Designing a nanobody against a Tat pathway signal sequence domain protein

This site on a Tat pathway signal sequence domain protein poses a problem of mixed chemistry. Its strands and loops place hydrophobic side chains among charged and polar groups, so a binder must cover the oily patches while replacing the hydrogen bonds their neighbours make with water.

Target sequence: MRRAAAFLALFTATSPAFAQDAGPLTVELNAAVEGSDGCTLSFLITNGGEADIGKAVFETVLFDTEGQVERLTLFDFGELPAGRPRVRQFTLSDTTCSGLSRLLVNGVTTCEAPIEGACTEGLRLTSRTDIEIIG

Starting nanobody: QVQLVESGGGLVQAGGSLRLSCAASGFTIMGSGVRWYRQAPGKEREWVAAISGSGGFTYYADSVKGRFTISRDNAKNTVYLQMNSLKPEDTAVYYCNVDRQVSRNSIGNYWGQGTQVTVSA

Here is the predicted structure of the unmutated complex.
């Protein structure tokens, strides 16, 4: 056979480090439960990237049912291992769940990861509650 | 301990200006969103303005838009409310407020003690 052909290319798909996926990070507001201490928000966060996130802190604005700013708060989601979903819960004191209409993600204040954009690139926001999540 | 202290209130004639300060001690205000509220006698407390932790986003109640400006100085651990074109209706005790994570699962809401603003006709 004159041609050596084709088998050489198996590792040819090696990409530079720059080709690693940074996201998407999916943040789902999974539940909002009224309690005596306030409104407890439960988030299901899935790091769809290839690198672990050591700490992710998001700045958020919570609006009341009249569209006014109710809270401006930081959610520290902590460690978010690649490919593994995490549940993070936060109780907001002096706030009822029924008094909230929307949660706006203003941005990321901390993203400890080996890849730039790990917390922001392709960020997906969803809600299973009556509280809308937007960003 | 953790404190917010409002200052800069006082008596001013209608059309005048005041600058309120909200100074934090016992924690850094850097990165935290801050809100201003006011409460007139016999009225419910109402939201006035808010500034994001980065300072890139500001929010105002319709009643104060164009007259009030919120700003922050992280080096002084302080947020300001510049109030221009004051009206008698702006007479109230003004409070600042901040959210702060106090444990893994708990976000506390901290208020100052307030500063009185009185606008005479």
């Amino acid at each position: 056979m004159r041609r050596a052909a084709a088998f050489l290319a198996l590792f040819t798909a090696t990409s530079p480090a720059f080709a690693q996926d940074a996201g998407p990070l999916t943040v789902e507001l999974n539940a909002a439960v009224e309690g005596s201490d306030g409104c407890t928000l439960s988030f299901l966060i899935t790091n769809g990237g290839e690198a672990d996130i050591g700490k992710a802190v998001f700045e958020t604005v919570l609006f009341d049912t009249e569209g006014q700013v109710e809270r401006l708060t930081l959610f520290d989601f902590g460690e978010l291992p690649a490919g593994r979903p995490r549940v993070r819960q936060f109780t907001l004191s002096d706030t009822t769940c029924s008094g909230l209409s929307r949660l706006l993600v203003n941005g990321v204040t901390t993203c400890e990861a080996p890849i730039e954009g790990a917390c922001t690139e392709g960020l997906r926001l969803t809600s299973r509650t009556d509280i809308e999540i937007i960003g | 301990q953790v404190q917010l202290v409002e200052s800069g209130g006082g008596l001013v004639q209608a059309g005048g200006s005041l600058r309120l300060s909200c100074a934090a001690s016992g924690f850094t205000i850097m990165g935290s969103g801050v809100r201003w509220y006011r409460q007139a006698p016999g009225k419910e407390r109402e939201w006035v303005a808010a500034i994001s932790g980065s300072g890139g986003f500001t929010y105002y109640a319709d009643s104060v838009k164009g007259r009030f400006t919120i700003s922050r100085d992280n080096a002084k651990n302080t947020v300001y409310l510049q109030m221009n074109s004051l009206k008698p209706e702006d007479t109230a005790v003004y409070y600042c407020n901040v959210d702060r994570q106090v444990s893994r699962n708990s976000i506390g809401n901290y208020w100052g003690q307030g500063t009185q603003v009185t606008v005479s006709a």

At the outset, the nanobody's CDR3 loop pairs with the backbone of target T91 and S93, CDR1 lies against target V69 through L72, and CDR2 reaches target E59, V61 and N106. All structures and binding outcomes here are computed predictions, not laboratory measurements. Each round mutates the current lead, meaning the best design so far, and is judged against it.

1. What do Y59Q in CDR2 and S106R in CDR3 do together? They are predicted to boost binding greatly, and this design becomes the current lead. Tyrosine rests on target V61 and V69 and hydrogen-bonds to target N106, whereas glutamine bonds to the backbone of target G67 and V69. Serine only grazes target T91, while arginine forms a salt bridge with target D37. Either polar pairing could help, and this round cannot separate them.

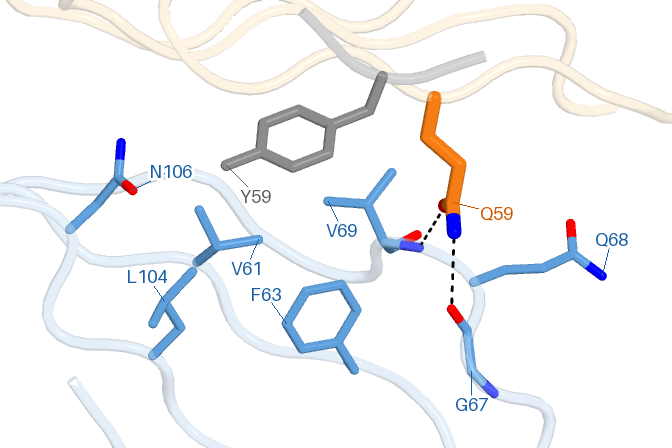
Y59Q, with the old side chain gray, the new one orange, and target residues including G67, V69 and N106 blue. Only one of the repeated predictions is pictured each time, with dashes for its possible hydrogen bonds; the text goes by what most predictions agree on, which may be fewer bonds.

2. How does G33M in CDR1 fare? It is predicted to be very damaging. Glycine sits just within reach of target L72, and with methionine the nanobody has no reliably modelled position. There may be no room for a long side chain.

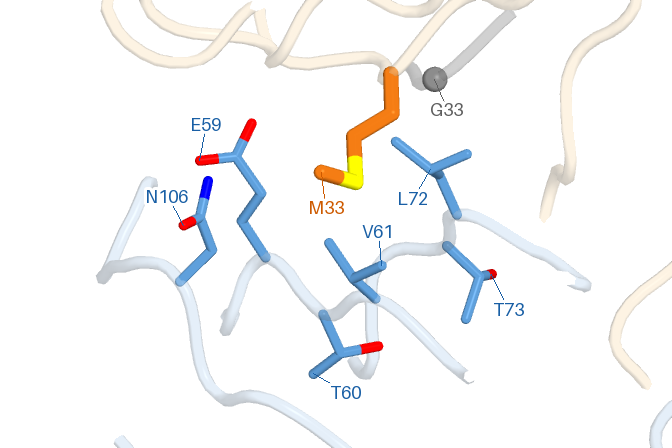
G33M beside target E59, V61 and L72.

3. What follows from G56R in CDR2? The mutation is predicted to be advantageous and is kept. Glycine has no lasting contact with the target, but arginine hydrogen-bonds to the backbone of target N106. Its length probably brings a donor to a partner that was out of range.

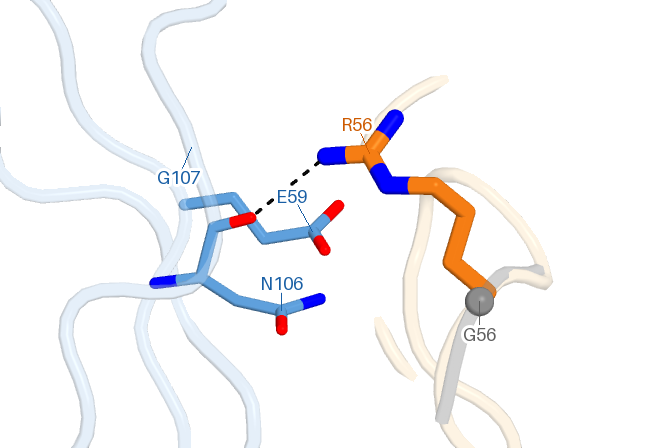
G56R with target E59, N106 and G107.

4. What about R35P in CDR1 with N105I in CDR3? This pair is predicted to diminish binding sharply, leaving no trustworthy model of the complex. In the current lead, R35 lies along target V69 through L72 and bonds to the backbone of target E70, while N105 pairs backbones with target T91. Proline cannot replace arginine's hydrogen bond, though either mutation could be responsible.

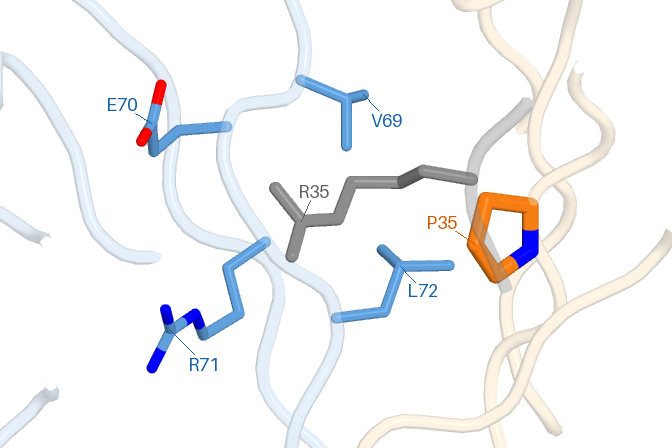
R35P facing target V69, E70, R71 and L72.

5. How does the interface respond to I51F in CDR2? The swap is predicted to be tolerated, with essentially no change, so the current lead keeps isoleucine. Both residues merely brush target L72, suggesting that the ring finds little extra surface to cover.

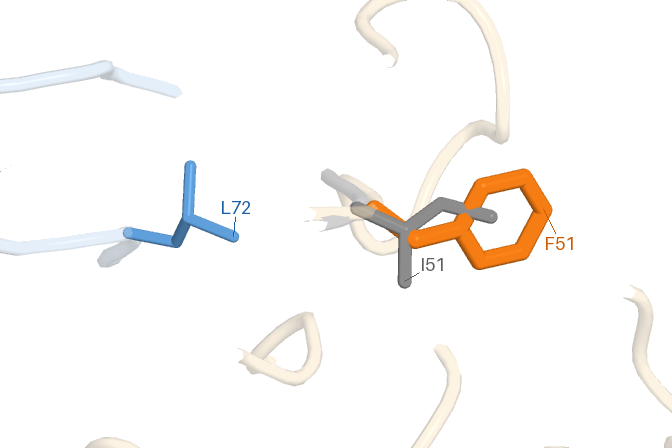
I51F near target L72.

6. What happens when Q59Y restores the original tyrosine? Binding is predicted to diminish greatly, so glutamine stays. Tyrosine recovers its contacts with target V61 and N106 but gives up the backbone bonds to target G67 and V69. Binder S52, S54 and R56 also lose hydrogen bonds, which suggests that glutamine lets the whole loop sit more favorably.

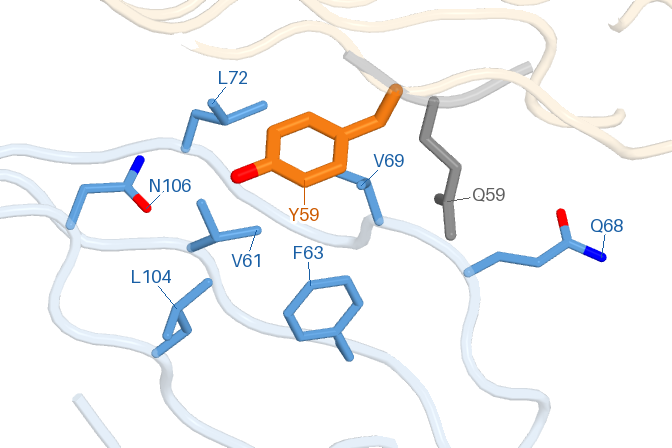
Q59Y among target V61, V69 and N106.

7. Where do G33Q and the CDR3 mutation R104Y take the design? Together they are predicted to be highly damaging. The old residues only skim target L72 and F90, respectively, and the mutant cannot be placed with confidence. Crowding at binder position 33 would fit round 2, but the tyrosine's share is unknown.

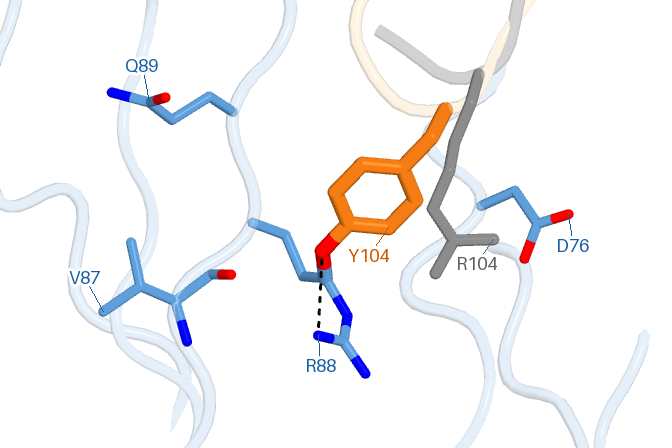
R104Y near target D76, R88 and Q89.

8. What is the effect of S54A in CDR2? It is predicted to diminish binding severely. Serine hydrogen-bonds to target E59 through both backbone and side chain, while alanine hardly reaches it. Bonds from binder S52 and R56 vanish too, so the hydroxyl probably supports a wider network around the target's carboxylate.

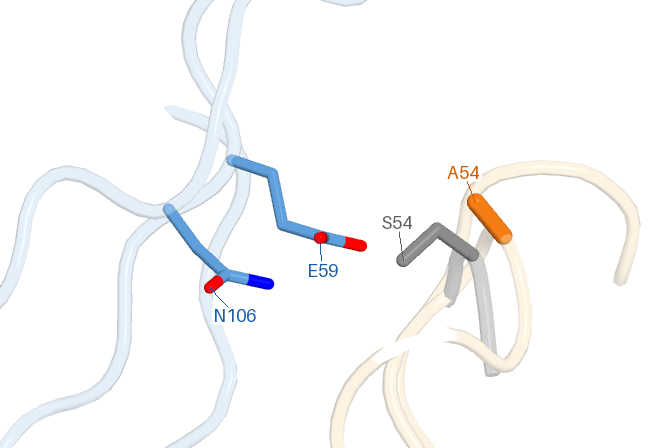
S54A with target E59 and N106.

9. What does an aromatic ring do in G33Y? This mutation is predicted to be severely damaging. Glycine's light touch on target L72 gives way to a complex with no dependable arrangement. As with methionine, lack of space is the likely cause.

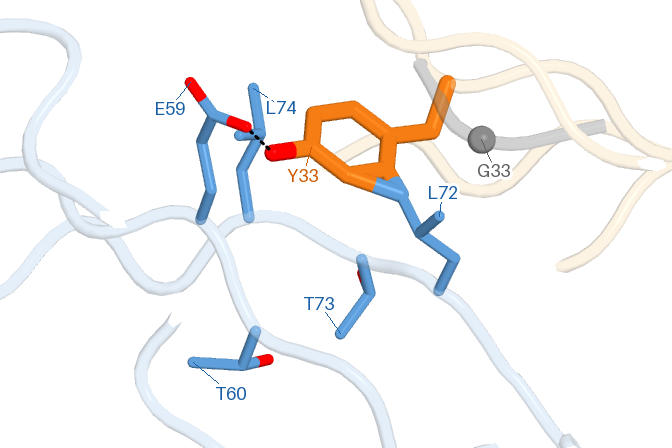
G33Y beside target E59, L72 and L74.

10. How does R35N fare alongside S52D in CDR2? The combination is predicted to diminish binding greatly, and no convincing binding position emerges. It shortens the side chain that reaches the backbone of target E70, and puts an acid where serine bonds to target E59. Lost reach and charge repulsion are both plausible causes.

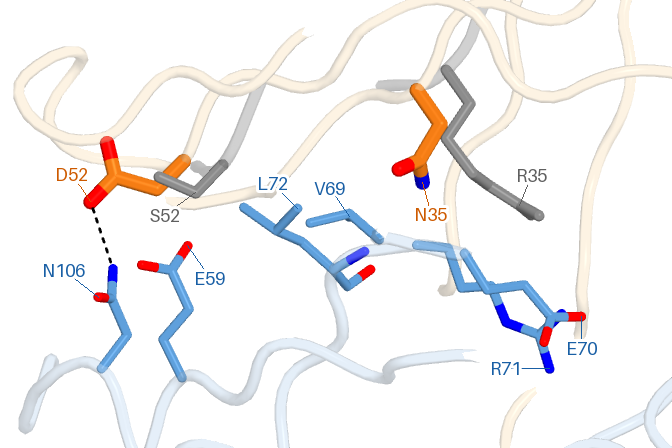
R35N and S52D with target E59, E70 and L72.

11. What comes of combining G33I with R56T? The result is predicted to be very damaging, with the nanobody's placement uncertain. Branched isoleucine may crowd target L72, which glycine scarcely meets, and threonine may fall short of arginine's bond to target N106. Their separate effects are unresolved.

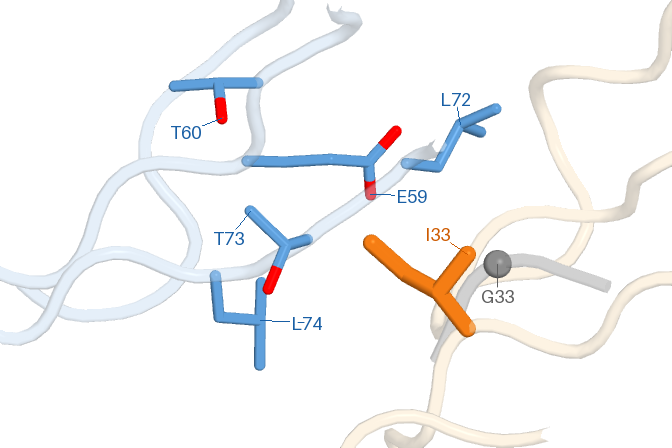
G33I near target L72, T73 and L74.

12. What if A50I enlarges a hydrophobic side chain in CDR2? Binding is predicted to diminish steeply. Alanine nestles against target V69, but the isoleucine variant yields no reliable complex. The chemistry matches, so size is the likelier problem.

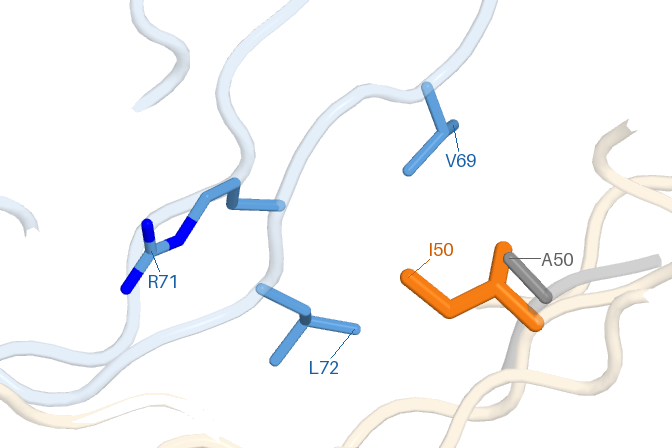
A50I facing target V69, R71 and L72.

13. What does R35N do alone? It is predicted to be highly damaging. Without arginine lying along target V69 through L72, the nanobody again has no well-defined position. This mutation suffices to explain round 10, leaving the effect of S52D open.

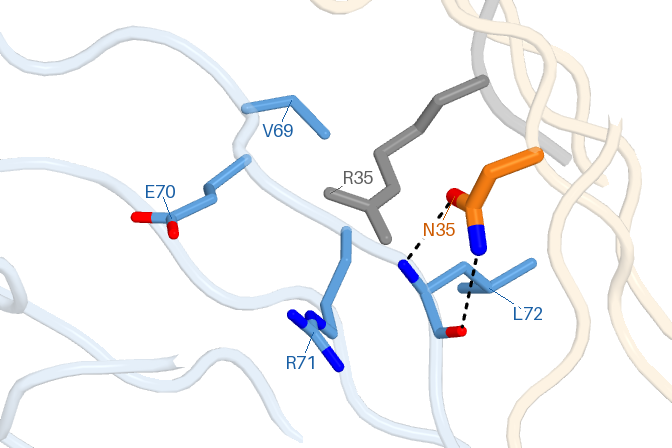
R35N with target V69, E70, R71 and L72.

14. How does CDR2 respond to G53P? Proline is predicted to boost binding and joins the current lead. It trades glycine's backbone hydrogen bond to target E59 for packing against target E59, L72, T73 and L74. Binder G33 also gains a backbone bond to target L72. The ring probably fills spare space and may steady the loop.

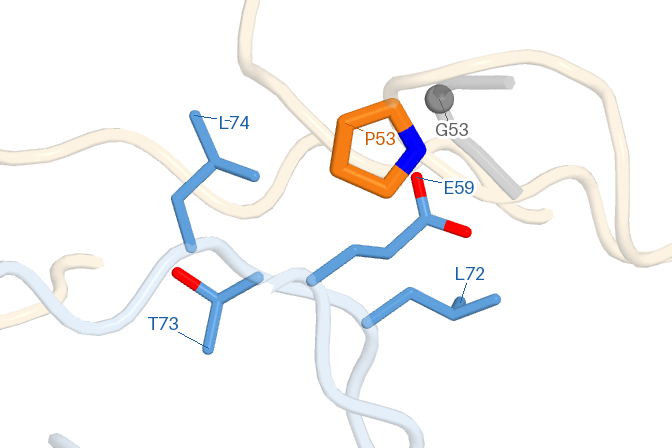
G53P among target E59, L72, T73 and L74.

15. What about M30K in CDR1 together with P53G? The pair is predicted to diminish binding and is dropped. Neither methionine nor lysine holds a contact with the target. Glycine regains its bond to target E59 but loses proline's packing, so undoing round 14 is the likely explanation.

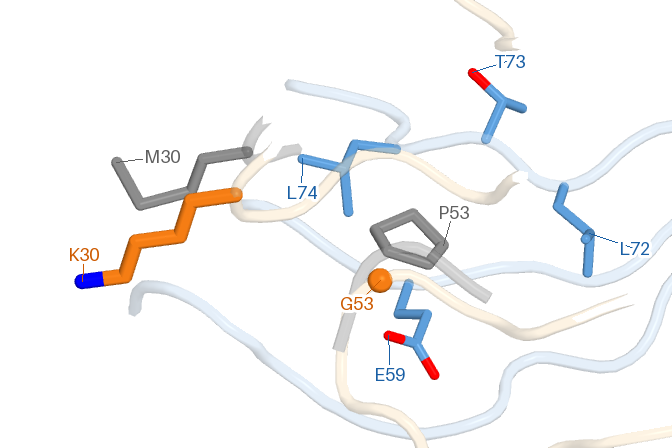
P53G and M30K with target E59, L72, T73 and L74.

16. What happens when R35L removes a positive charge near target R71? The change is predicted to be very damaging. Leucine rests against target V69 and L72 but cannot supply arginine's hydrogen bond to the backbone of target E70, and binder G33 loses its backbone pairing. Those bonds apparently outweigh any relief from charge repulsion.

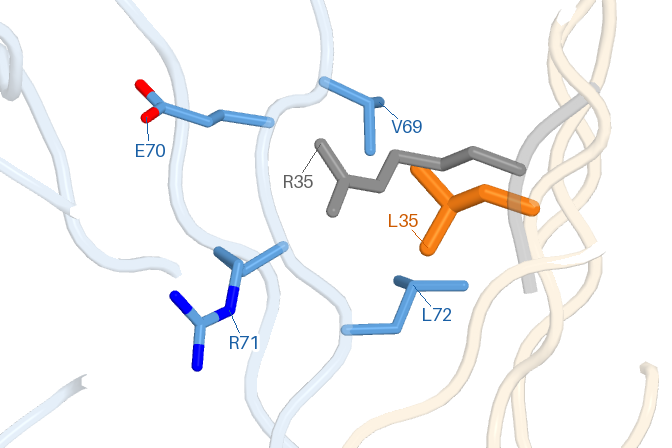
R35L beside target V69, E70, R71 and L72.

17. How do G108D and N109Q in CDR3 fare? They are predicted to be advantageous, and both are kept. Glycine's backbone bond to target R71 gives way to a hydrogen bond from aspartate to target S93. Glutamine lies against target R71, which the shorter asparagine only grazes. Extra reach may help at either position, but neither mutation can take sole credit.

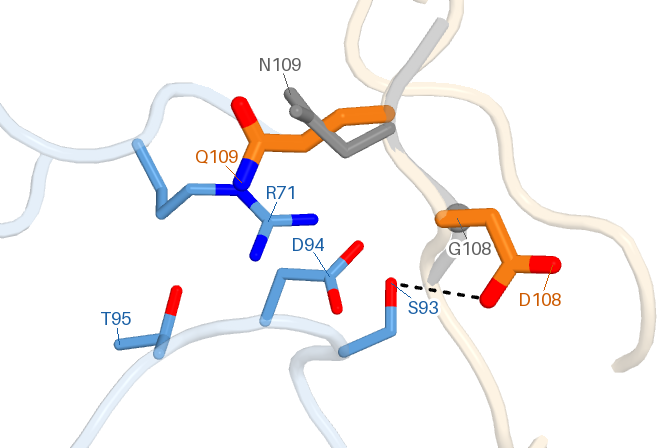
G108D and N109Q with target R71, S93 and D94.

The best design carries G53P, G56R, Y59Q, S106R, G108D and N109Q. Together they are predicted to boost binding greatly over the start, and the interface is modelled with confidence.

Final nanobody: QVQLVESGGGLVQAGGSLRLSCAASGFTIMGSGVRWYRQAPGKEREWVAAISPSGRFTQYADSVKGRFTISRDNAKNTVYLQMNSLKPEDTAVYYCNVDRQVSRNRIDQYWGQGTQVTVSA

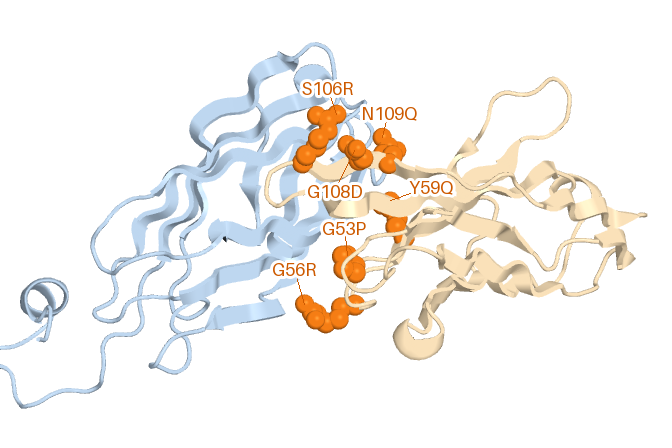
The final complex, with the target pale blue, the binder pale orange, and side chains that differ from the start as orange spheres.

The predictions favor a binder whose polar side chains reach the target's backbone: arginine at 35 for target E70, arginine at 56 for target N106, and glutamine at 59 for target G67 and V69. Around target E59, they favor a hydroxyl at binder position 54, accompanied by S52, and a compact proline ring at 53.

Binder F57 covers target V61, F63, V69 and L104, while binder I107 covers target F75, F90 and L92 and pairs with the strand's backbone. Both hydrophobic residues look important, though neither is varied here. Binder R106, D108 and Q109 add plausible contacts, but their support comes only from paired mutations.

The changes to avoid, by these predictions, are bulk at binder G33 or A50, tyrosine at 59, loss of the hydroxyl at 54, and a shorter side chain in place of R35, even with a like charge nearby. This target appears to want small residues where the surfaces already meet, surrounded by hydrogen-bond donors long enough to find their partners.